Scientist: The site on this DUF732 domain-containing protein from Rhodococcus tukisamuensis mixes greasy helical surfaces with charged side chains and proline-rich loops. How does a minibinder cover the nonpolar parts while satisfying the polar ones?

The target sequence is MPPAGIQASEPATPEPVAAVSDPVDARSPEQVVAESGDKGQRYLRALRGAGIPPAGMDAQEILYAQGLCRARAEGTSRAELLREFDAVGQAYSKFTPLSPGQVAEAYVVTAEQHYC

The binder starts as EISEEEMKKEIKKMAKKVNSPEFLKGLKKLAKKYGLDTPEKLEALRKIHLYYYAFTDYKKKQGKTKVPFKEQLRFEKLV

A model of the two together, with the target as the first chain:
Amino acid sequence: MPPAGIQASEPATPEPVAAVSDPVDARSPEQVVAESGDKGQRYLRALRGAGIPPAGMDAQEILYAQGLCRARAEGTSRAELLREFDAVGQAYSKFTPLSPGQVAEAYVVTAEQHYC
Amino acid sequence: EISEEEMKKEIKKMAKKVNSPEFLKGLKKLAKKYGLDTPEKLEALRKIHLYYYAFTDYKKKQGKTKVPFKEQLRFEKLV
Repeated sequence: MPPAGIQASEPATPEPVAAVSDPVDARSPEQVVAESGDKGQRYLRALRGAGIPPAGMDAQEILYAQGLCRARAEGTSRAELLREFDAVGQAYSKFTPLSPGQVAEAYVVTAEQHYC
Repeated sequence: EISEEEMKKEIKKMAKKVNSPEFLKGLKKLAKKYGLDTPEKLEALRKIHLYYYAFTDYKKKQGKTKVPFKEQLRFEKLV
């Protein structure tokens, strides 16, 4: 089992995501971040520049970008993507002065510009 | 497509984890590291972790690393 200290910015819980279970196929937060490579790092930096502060959820933010790019490739409109990100906007606006709509737009636009 | 009942079941299962004293102790350390240690921000951070755990557990049960994007965000709406 790899040591828990591979993350650059660790979750504070003893076993955040990876500990829930087991073998079938849970990419750890470290694996999600690592597999996204330089593109993931540029995307995360661009998110911070757009006003979304780090909160130790880099892996989840990368999963948002991956899902958004897939949905876009399948023909989902920008308007629909923004509606689907409303819940993300509501959740992450608690960490920033941006409104929920501004947060949703930041995630959608940043992924389009830097991850897709 | 996953039903809302199945999503809520996963969320309820993972809620026990994110409400445990051990998890909350670690969450407070994380929140302090990022300047998110007010009650409102801490609760928001806990909900985001709950979503992540519930969604990850769902993917493991399905044997998948990727799930349709709309299903991914439906978990977020229920948390």

Colleague: All structures and outcomes here are computed, so better and worse reflect predictions, never measured binding. Initially, the binder's third helix lies against target Met57, Tyr92 and Phe95, while its fourth reaches Tyr64, Phe85 and the acidic Glu80 and Glu84. Each variant is built on the running best and compared with it.

Scientist: Take Y34R+A44L. Binder Tyr34 rests on the target loop from Pro54 to Gly56, and binder Ala44 meets target Lys94 and Phe95.

Colleague: Predicted affinity decreases sharply, and no reliable bound arrangement emerges. Arginine may cover the loop less well than a flat ring, or leucine may crowd the space alanine fits.

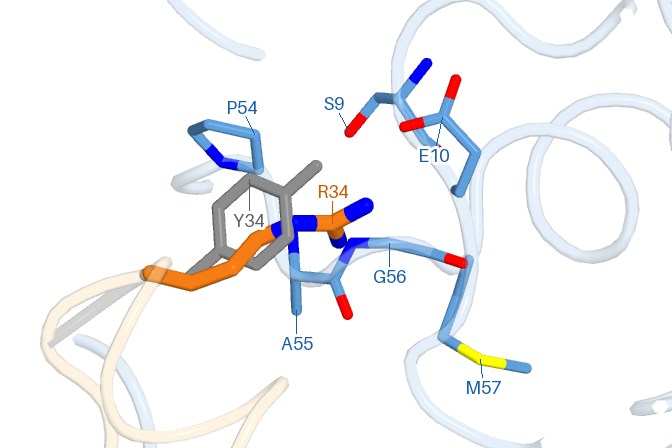
Y34R, with the variant laid onto the earlier pose near target Pro54, Ala55 and Gly56; the old side chain is gray, the new one orange and target residues blue. Dashes in these pictures mark polar contacts in a single prediction; the text counts only contacts that most of the models share.

Scientist: What about L27M+L30A, in the second helix? Binder Leu27 has no consistent target partner, and Leu30 grazes target Ala55 and Gly56.

Colleague: The pair decreases predicted affinity and leaves the placement uncertain. These leucines might support the binder's own fold, though their sparse target contacts settle little.

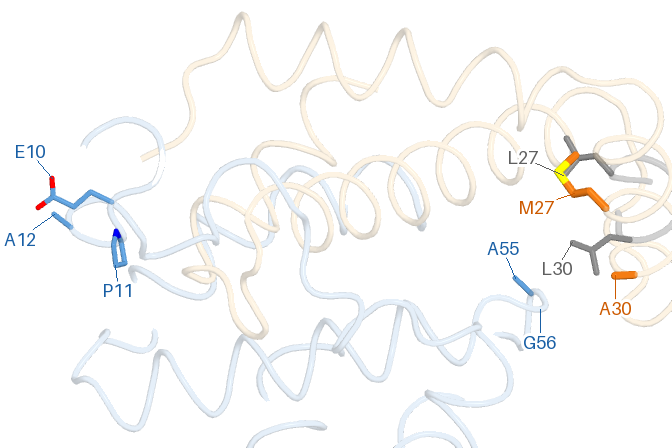
L30A and L27M, shown with target Glu10, Ala55 and Gly56.

Scientist: In E22S+E40H, binder Glu22 makes no lasting target contact, while Glu40 forms a salt bridge with target Lys94.

Colleague: Here predicted affinity decreases, with no dependable model of the complex. Histidine cannot supply the negative charge that lysine pairs with, a plausible cost, but the serine could contribute too.

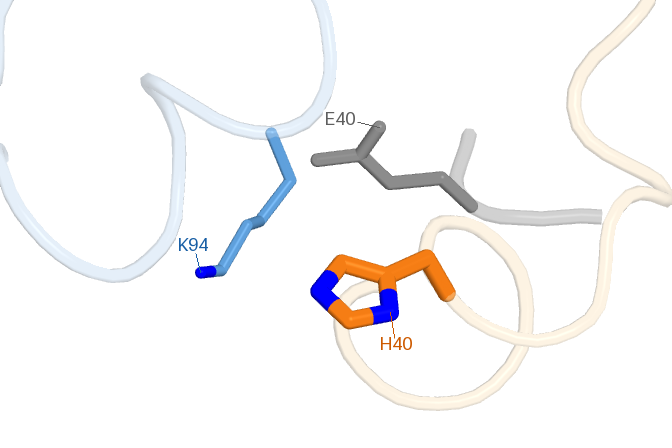
E40H beside target Lys94.

Scientist: And L30Y alone, where the binder's leucine brushes target Ala55 and Gly56?

Colleague: Predicted affinity decreases, and the binder's position is unresolved. Both a smaller and a larger residue have now fared badly, so leucine's shape may suit this spot, although the alanine came with another edit.

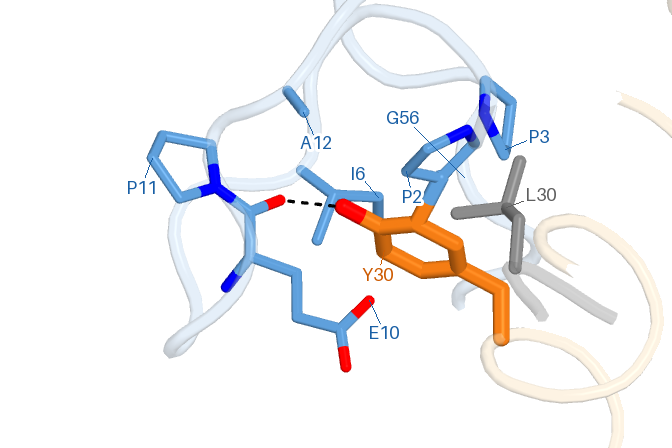
L30Y with target Pro11, Ala12 and Gly56.

Scientist: K17R+Y52L+E76P spans three helices. What do the original residues touch?

Colleague: Binder Lys17 meets target Val20, and Tyr52 lies against target Pro29, Met57 and Gln60. Binder Glu76 hydrogen-bonds to target Tyr64 and touches Ala87 and Val88. There is a large decrease in predicted affinity, without a trustworthy pose. Proline cannot keep that hydrogen bond and tends to disrupt helices, while leucine offers less surface than tyrosine. Either could matter.

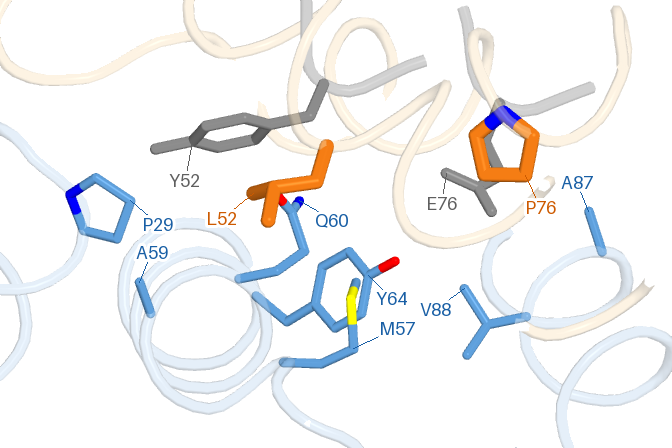
Y52L and E76P, with target Pro29, Met57, Gln60 and Tyr64.

Scientist: Consider I48L+E76Q. Binder Ile48 sits among target Met57, Ala91, Tyr92 and Phe95, and Glu76 has that bond to Tyr64.

Colleague: Predicted affinity increases greatly, making this the running best. Leu48 keeps its neighbors except Ala91, and binder Leu45 gains target Met57. Gln76 still bonds to Tyr64 and touches Ala87. A neutral amide may be easier to bury near the acidic target helix, but this variant cannot separate the edits.

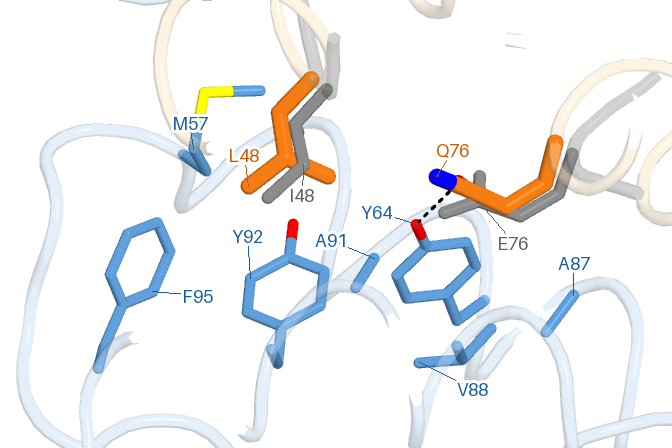
I48L and E76Q, with target Met57, Tyr64, Ala87, Tyr92 and Phe95.

Scientist: How does H49W+K59M+K70R fare? Binder His49 touches target Met57, Lys59 touches target Asp25, and Lys70 pairs with target Glu80 beside Glu84.

Colleague: It increases predicted affinity, so all three edits carry forward. The pose shifts. Trp49 spreads across target Glu15, Pro29 and Met57, Arg70 forms salt bridges with both Glu80 and Glu84, and Met59 only skims target Arg27. Binder Tyr52 also gains a hydrogen bond to the backbone of target Ser28. The broader ring and the arginine's forked charge are both plausible contributors.

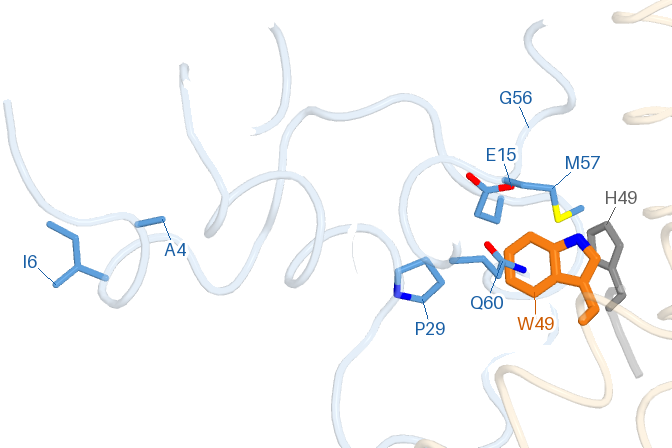
H49W with target Glu15, Pro29, Met57 and Gln60.

Scientist: Then L27K+D57S+R70E. Binder Leu27 lightly touches target Pro16, Asp57 grazes target Val24 and Ala26, and Arg70 holds those salt bridges.

Colleague: A steep decrease in predicted affinity follows, and no convincing complex forms in the model. Placing glutamate opposite target Glu80 and Glu84 probably turns attraction into repulsion, though the other edits may add to the loss.

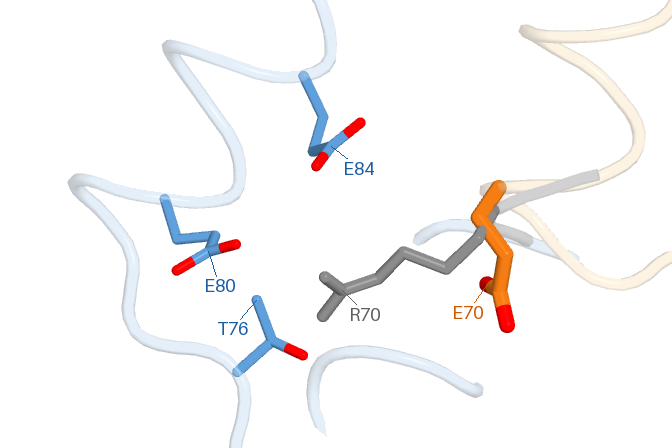
R70E with target Thr76, Glu80 and Glu84.

Scientist: What happens with Y53W, where the binder's tyrosine just reaches target Val17?

Colleague: Predicted affinity is essentially unchanged, and the running best keeps tyrosine. Trp53 meets target Pro29, but binder Phe23 loses Val17, so one contact may simply offset another.

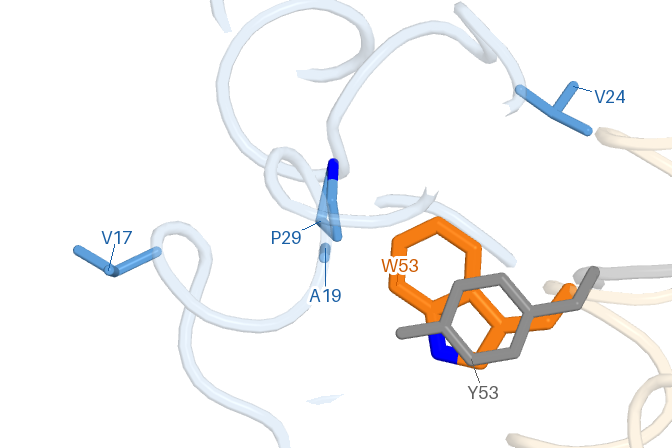
Y53W with target Val17, Val24 and Pro29.

Scientist: Now K41Y+F69Y. Binder Lys41 lies against target Phe95, and Phe69 nestles among target Gly67, Leu68, Ala71, Leu81, Glu84 and Phe85.

Colleague: Together they decrease predicted affinity substantially. Both tyrosines keep the old neighbors, although binder Gln76 loses target Ala87. Burying a hydroxyl in the largely nonpolar pocket around position 69 could be costly, but either edit might be responsible.

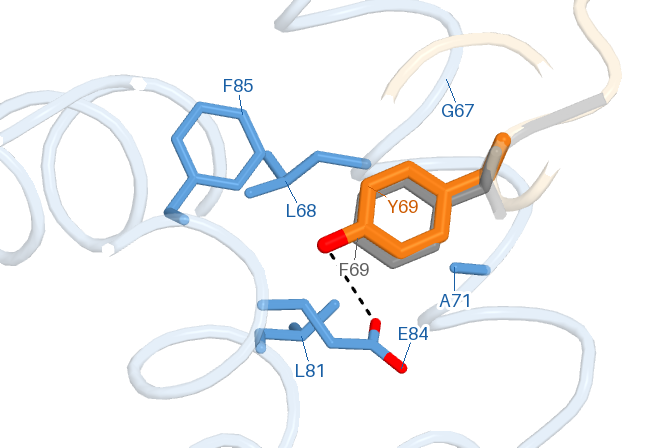
F69Y among target Gly67, Leu68, Ala71, Leu81, Glu84 and Phe85.

Scientist: What does K41Y do by itself to that spot beside target Phe95?

Colleague: Predicted affinity again decreases sharply, so this edit suffices for a large loss. Tyr41 still touches Phe95. Binder Ala44 loses target Lys94, while Trp49 gains target Gln60. Perhaps the rigid ring disturbs how this end of the helix sits.

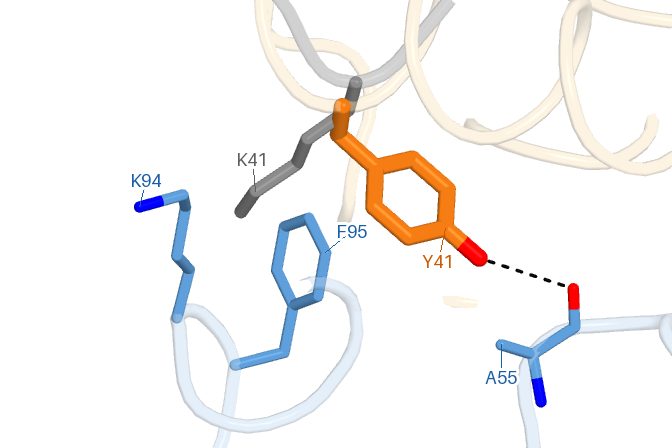
K41Y with target Ala55, Lys94 and Phe95.

Scientist: And K41F, replacing the same lysine with a ring that lacks the hydroxyl?

Colleague: That decreases predicted affinity too, though less severely. Phe41 meets target Lys94 instead of Phe95, and binder Ala44 again loses Lys94. The hydroxyl therefore seems not to be the whole problem. Lysine's slim, flexible chain may fit where these rings do not.

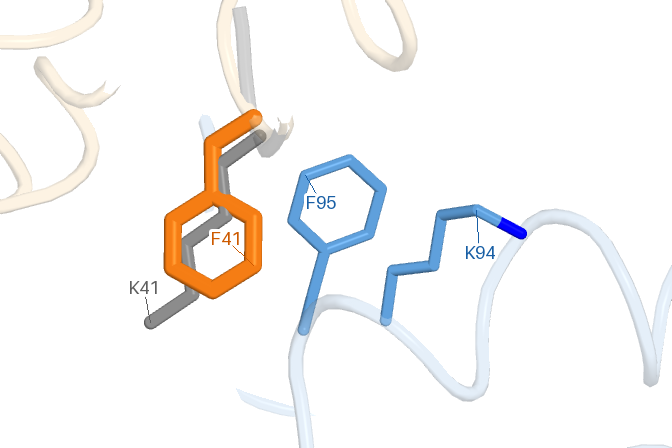
K41F beside target Lys94 and Phe95.

Scientist: F23D changes a second-helix residue of the binder that touches target Val17.

Colleague: Predicted affinity decreases markedly. Asp23 finds no stable partner, the pose moves, and binder Lys60 loses target Asp25. The ring may also support the binder's fold, a job that a small charged side chain would do poorly.

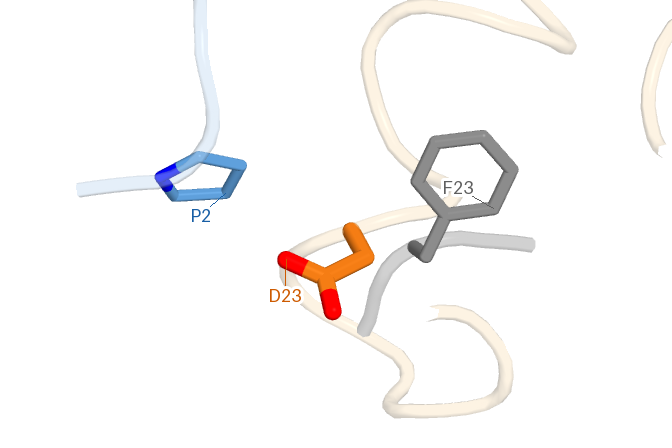
F23D near target Pro2, with the old binder laid onto the new pose.

Scientist: What about F23L+L48V+M59V? Binder Phe23 has Val17, Leu48 contacts target Met57, Tyr92 and Phe95, and Met59 skims target Arg27.

Colleague: The decrease in predicted affinity is large. Leu23 only brushes target Glu15, and Val59 has no regular partner. Val48 keeps Met57 and Tyr92 and gains Gln60, but misses Phe95. Binder Lys41 also loses Phe95, and Trp49 loses Met57. Shorter side chains may leave this nonpolar patch underfilled, though no single edit can be blamed.

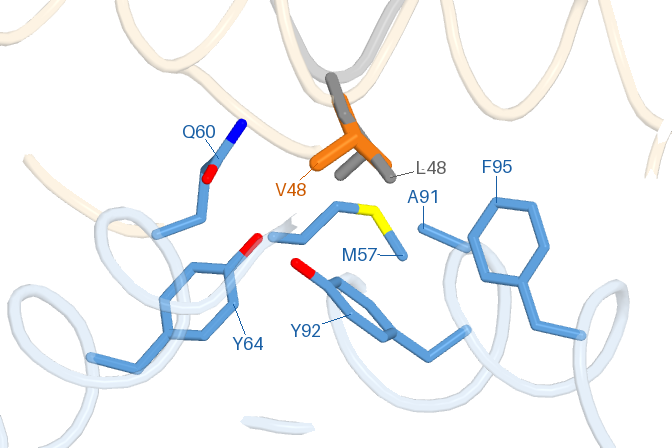
L48V with target Met57, Gln60, Tyr92 and Phe95.

Scientist: In K41W+L45G+P68G, binder Lys41 touches target Phe95, Leu45 touches Met57 and Phe95, and Pro68, in a loop, grazes target Arg70.

Colleague: Predicted affinity decreases heavily, and the docking becomes unreliable. Tryptophan puts another ring at position 41, while the glycines remove nonpolar surface and probably loosen the backbone. Any of these could hurt.

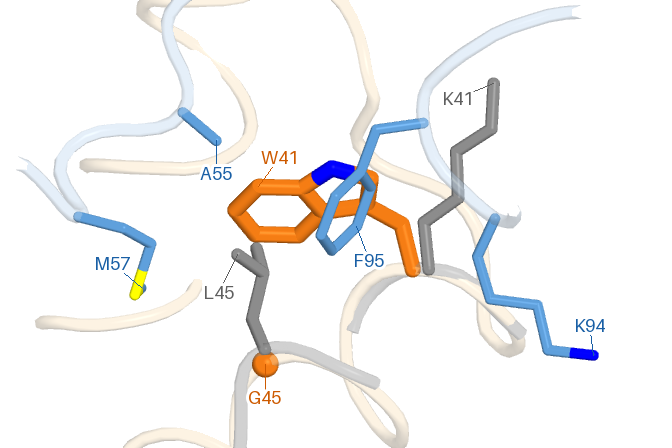
K41W and L45G, with the variant laid onto the earlier pose near target Met57, Lys94 and Phe95.

Scientist: L48I restores the binder's original residue where leucine meets target Met57, Tyr92 and Phe95. What follows?

Colleague: An increase in predicted affinity, giving a new running best. Ile48 keeps those partners and adds Gln60 and Ala91. Binder Phe55 gains target Leu63 and Thr56 gains target Arg27, though some contacts disappear, including Phe23 with Val17. Isoleucine branches near the backbone like valine but is longer, which may fill this hollow best. It also suggests that E76Q drove the earlier gain, although the surrounding sequence has since changed.

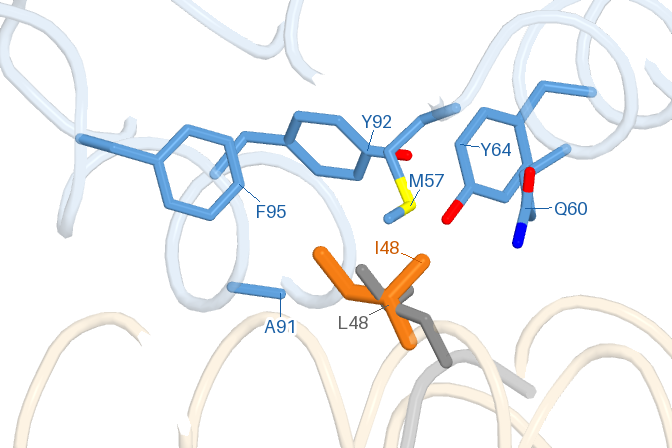
L48I among target Met57, Gln60, Ala91, Tyr92 and Phe95.

Scientist: How about K29V+F69Y? Binder Lys29 brushes target Pro2 and Pro3, and Phe69 occupies its pocket by target Leu68, Leu81 and Phe85.

Colleague: This pair strongly decreases predicted affinity. Val29 has no persistent target contact. Tyr69 hydrogen-bonds to target Thr76 but loses Leu68, Leu81 and Phe85, perhaps trading burial for a polar partner. Both variants with Tyr69 fare badly, yet neither isolates it.

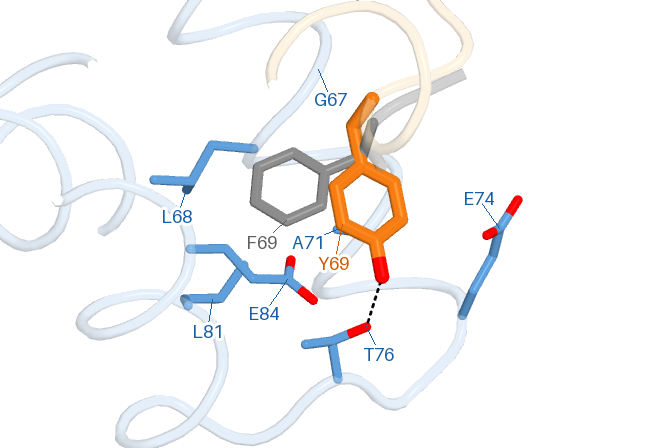
F69Y with target Leu68, Ala71, Thr76 and Leu81.

Scientist: And Q72I? Binder Gln72 hydrogen-bonds to the backbone of target Leu63 and lies against Tyr64.

Colleague: Predicted affinity decreases by a wide margin. Ile72 touches both residues, but its side chain cannot make the hydrogen bond. Binder Lys66 also loses its backbone bond to target Arg70, and Thr56 loses target Arg27. The amide probably helps position this part of the binder in a way nonpolar contact cannot replace.

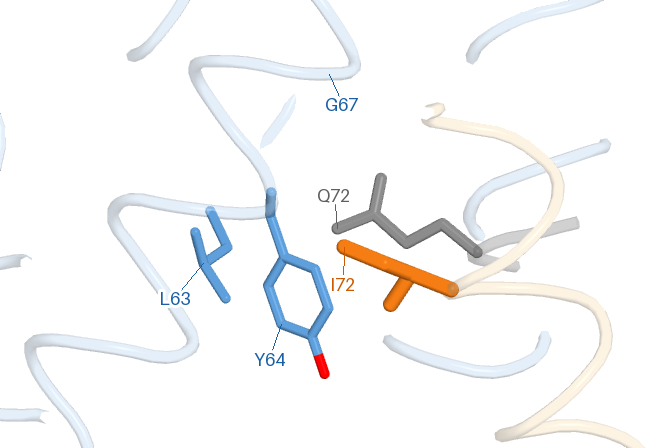
Q72I with target Leu63, Tyr64 and Gly67.

Scientist: Which design comes out best overall?

Colleague: The one carrying H49W+K59M+K70R+E76Q, with Ile48 restored. Its predicted affinity is far above the start's, and its interface is modelled with confidence.

Its sequence is EISEEEMKKEIKKMAKKVNSPEFLKGLKKLAKKYGLDTPEKLEALRKIWLYYYAFTDYMKKQGKTKVPFREQLRFQKLV

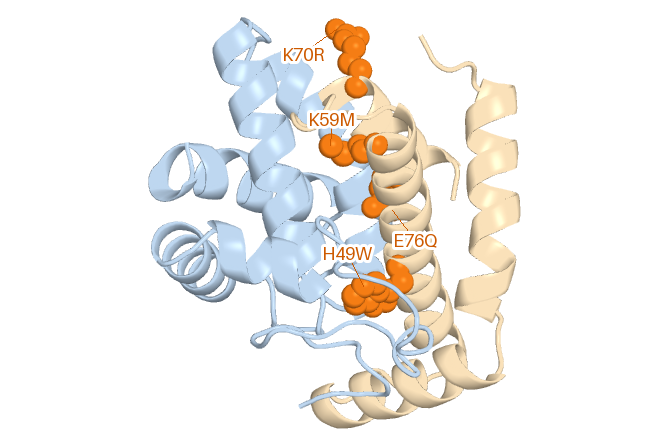
The whole final complex, with the target pale blue, the binder pale orange and side chains that differ from the start as orange spheres.

Scientist: So what does this target want from a binder?

Colleague: The predictions favor well-fitted nonpolar side chains over target Met57, Tyr92 and Phe95, centered on binder Ile48 and flanked by Ala44, Leu45 and flexible Lys41. Binder Leu30 and Tyr34 cover the loop around target Gly56, Trp49 and Tyr52 offer broad rings to target Pro29 and Gln60, and Phe69 fills the pocket by target Leu68, Leu81 and Phe85.

They also favor specific polar partners: binder Gln72 for the backbone of target Leu63, Gln76 for target Tyr64, and positively charged Arg70 for target Glu80 and Glu84. Several of these preferences rest on modelled contacts or combined edits.

Single edits argue most clearly against aromatic rings at binder position 41, aspartate at 23, tyrosine at 30 and isoleucine at 72. Combined edits suggest also avoiding negative charge at 70, proline at 76, tyrosine at 69 and smaller side chains at 45 or 48.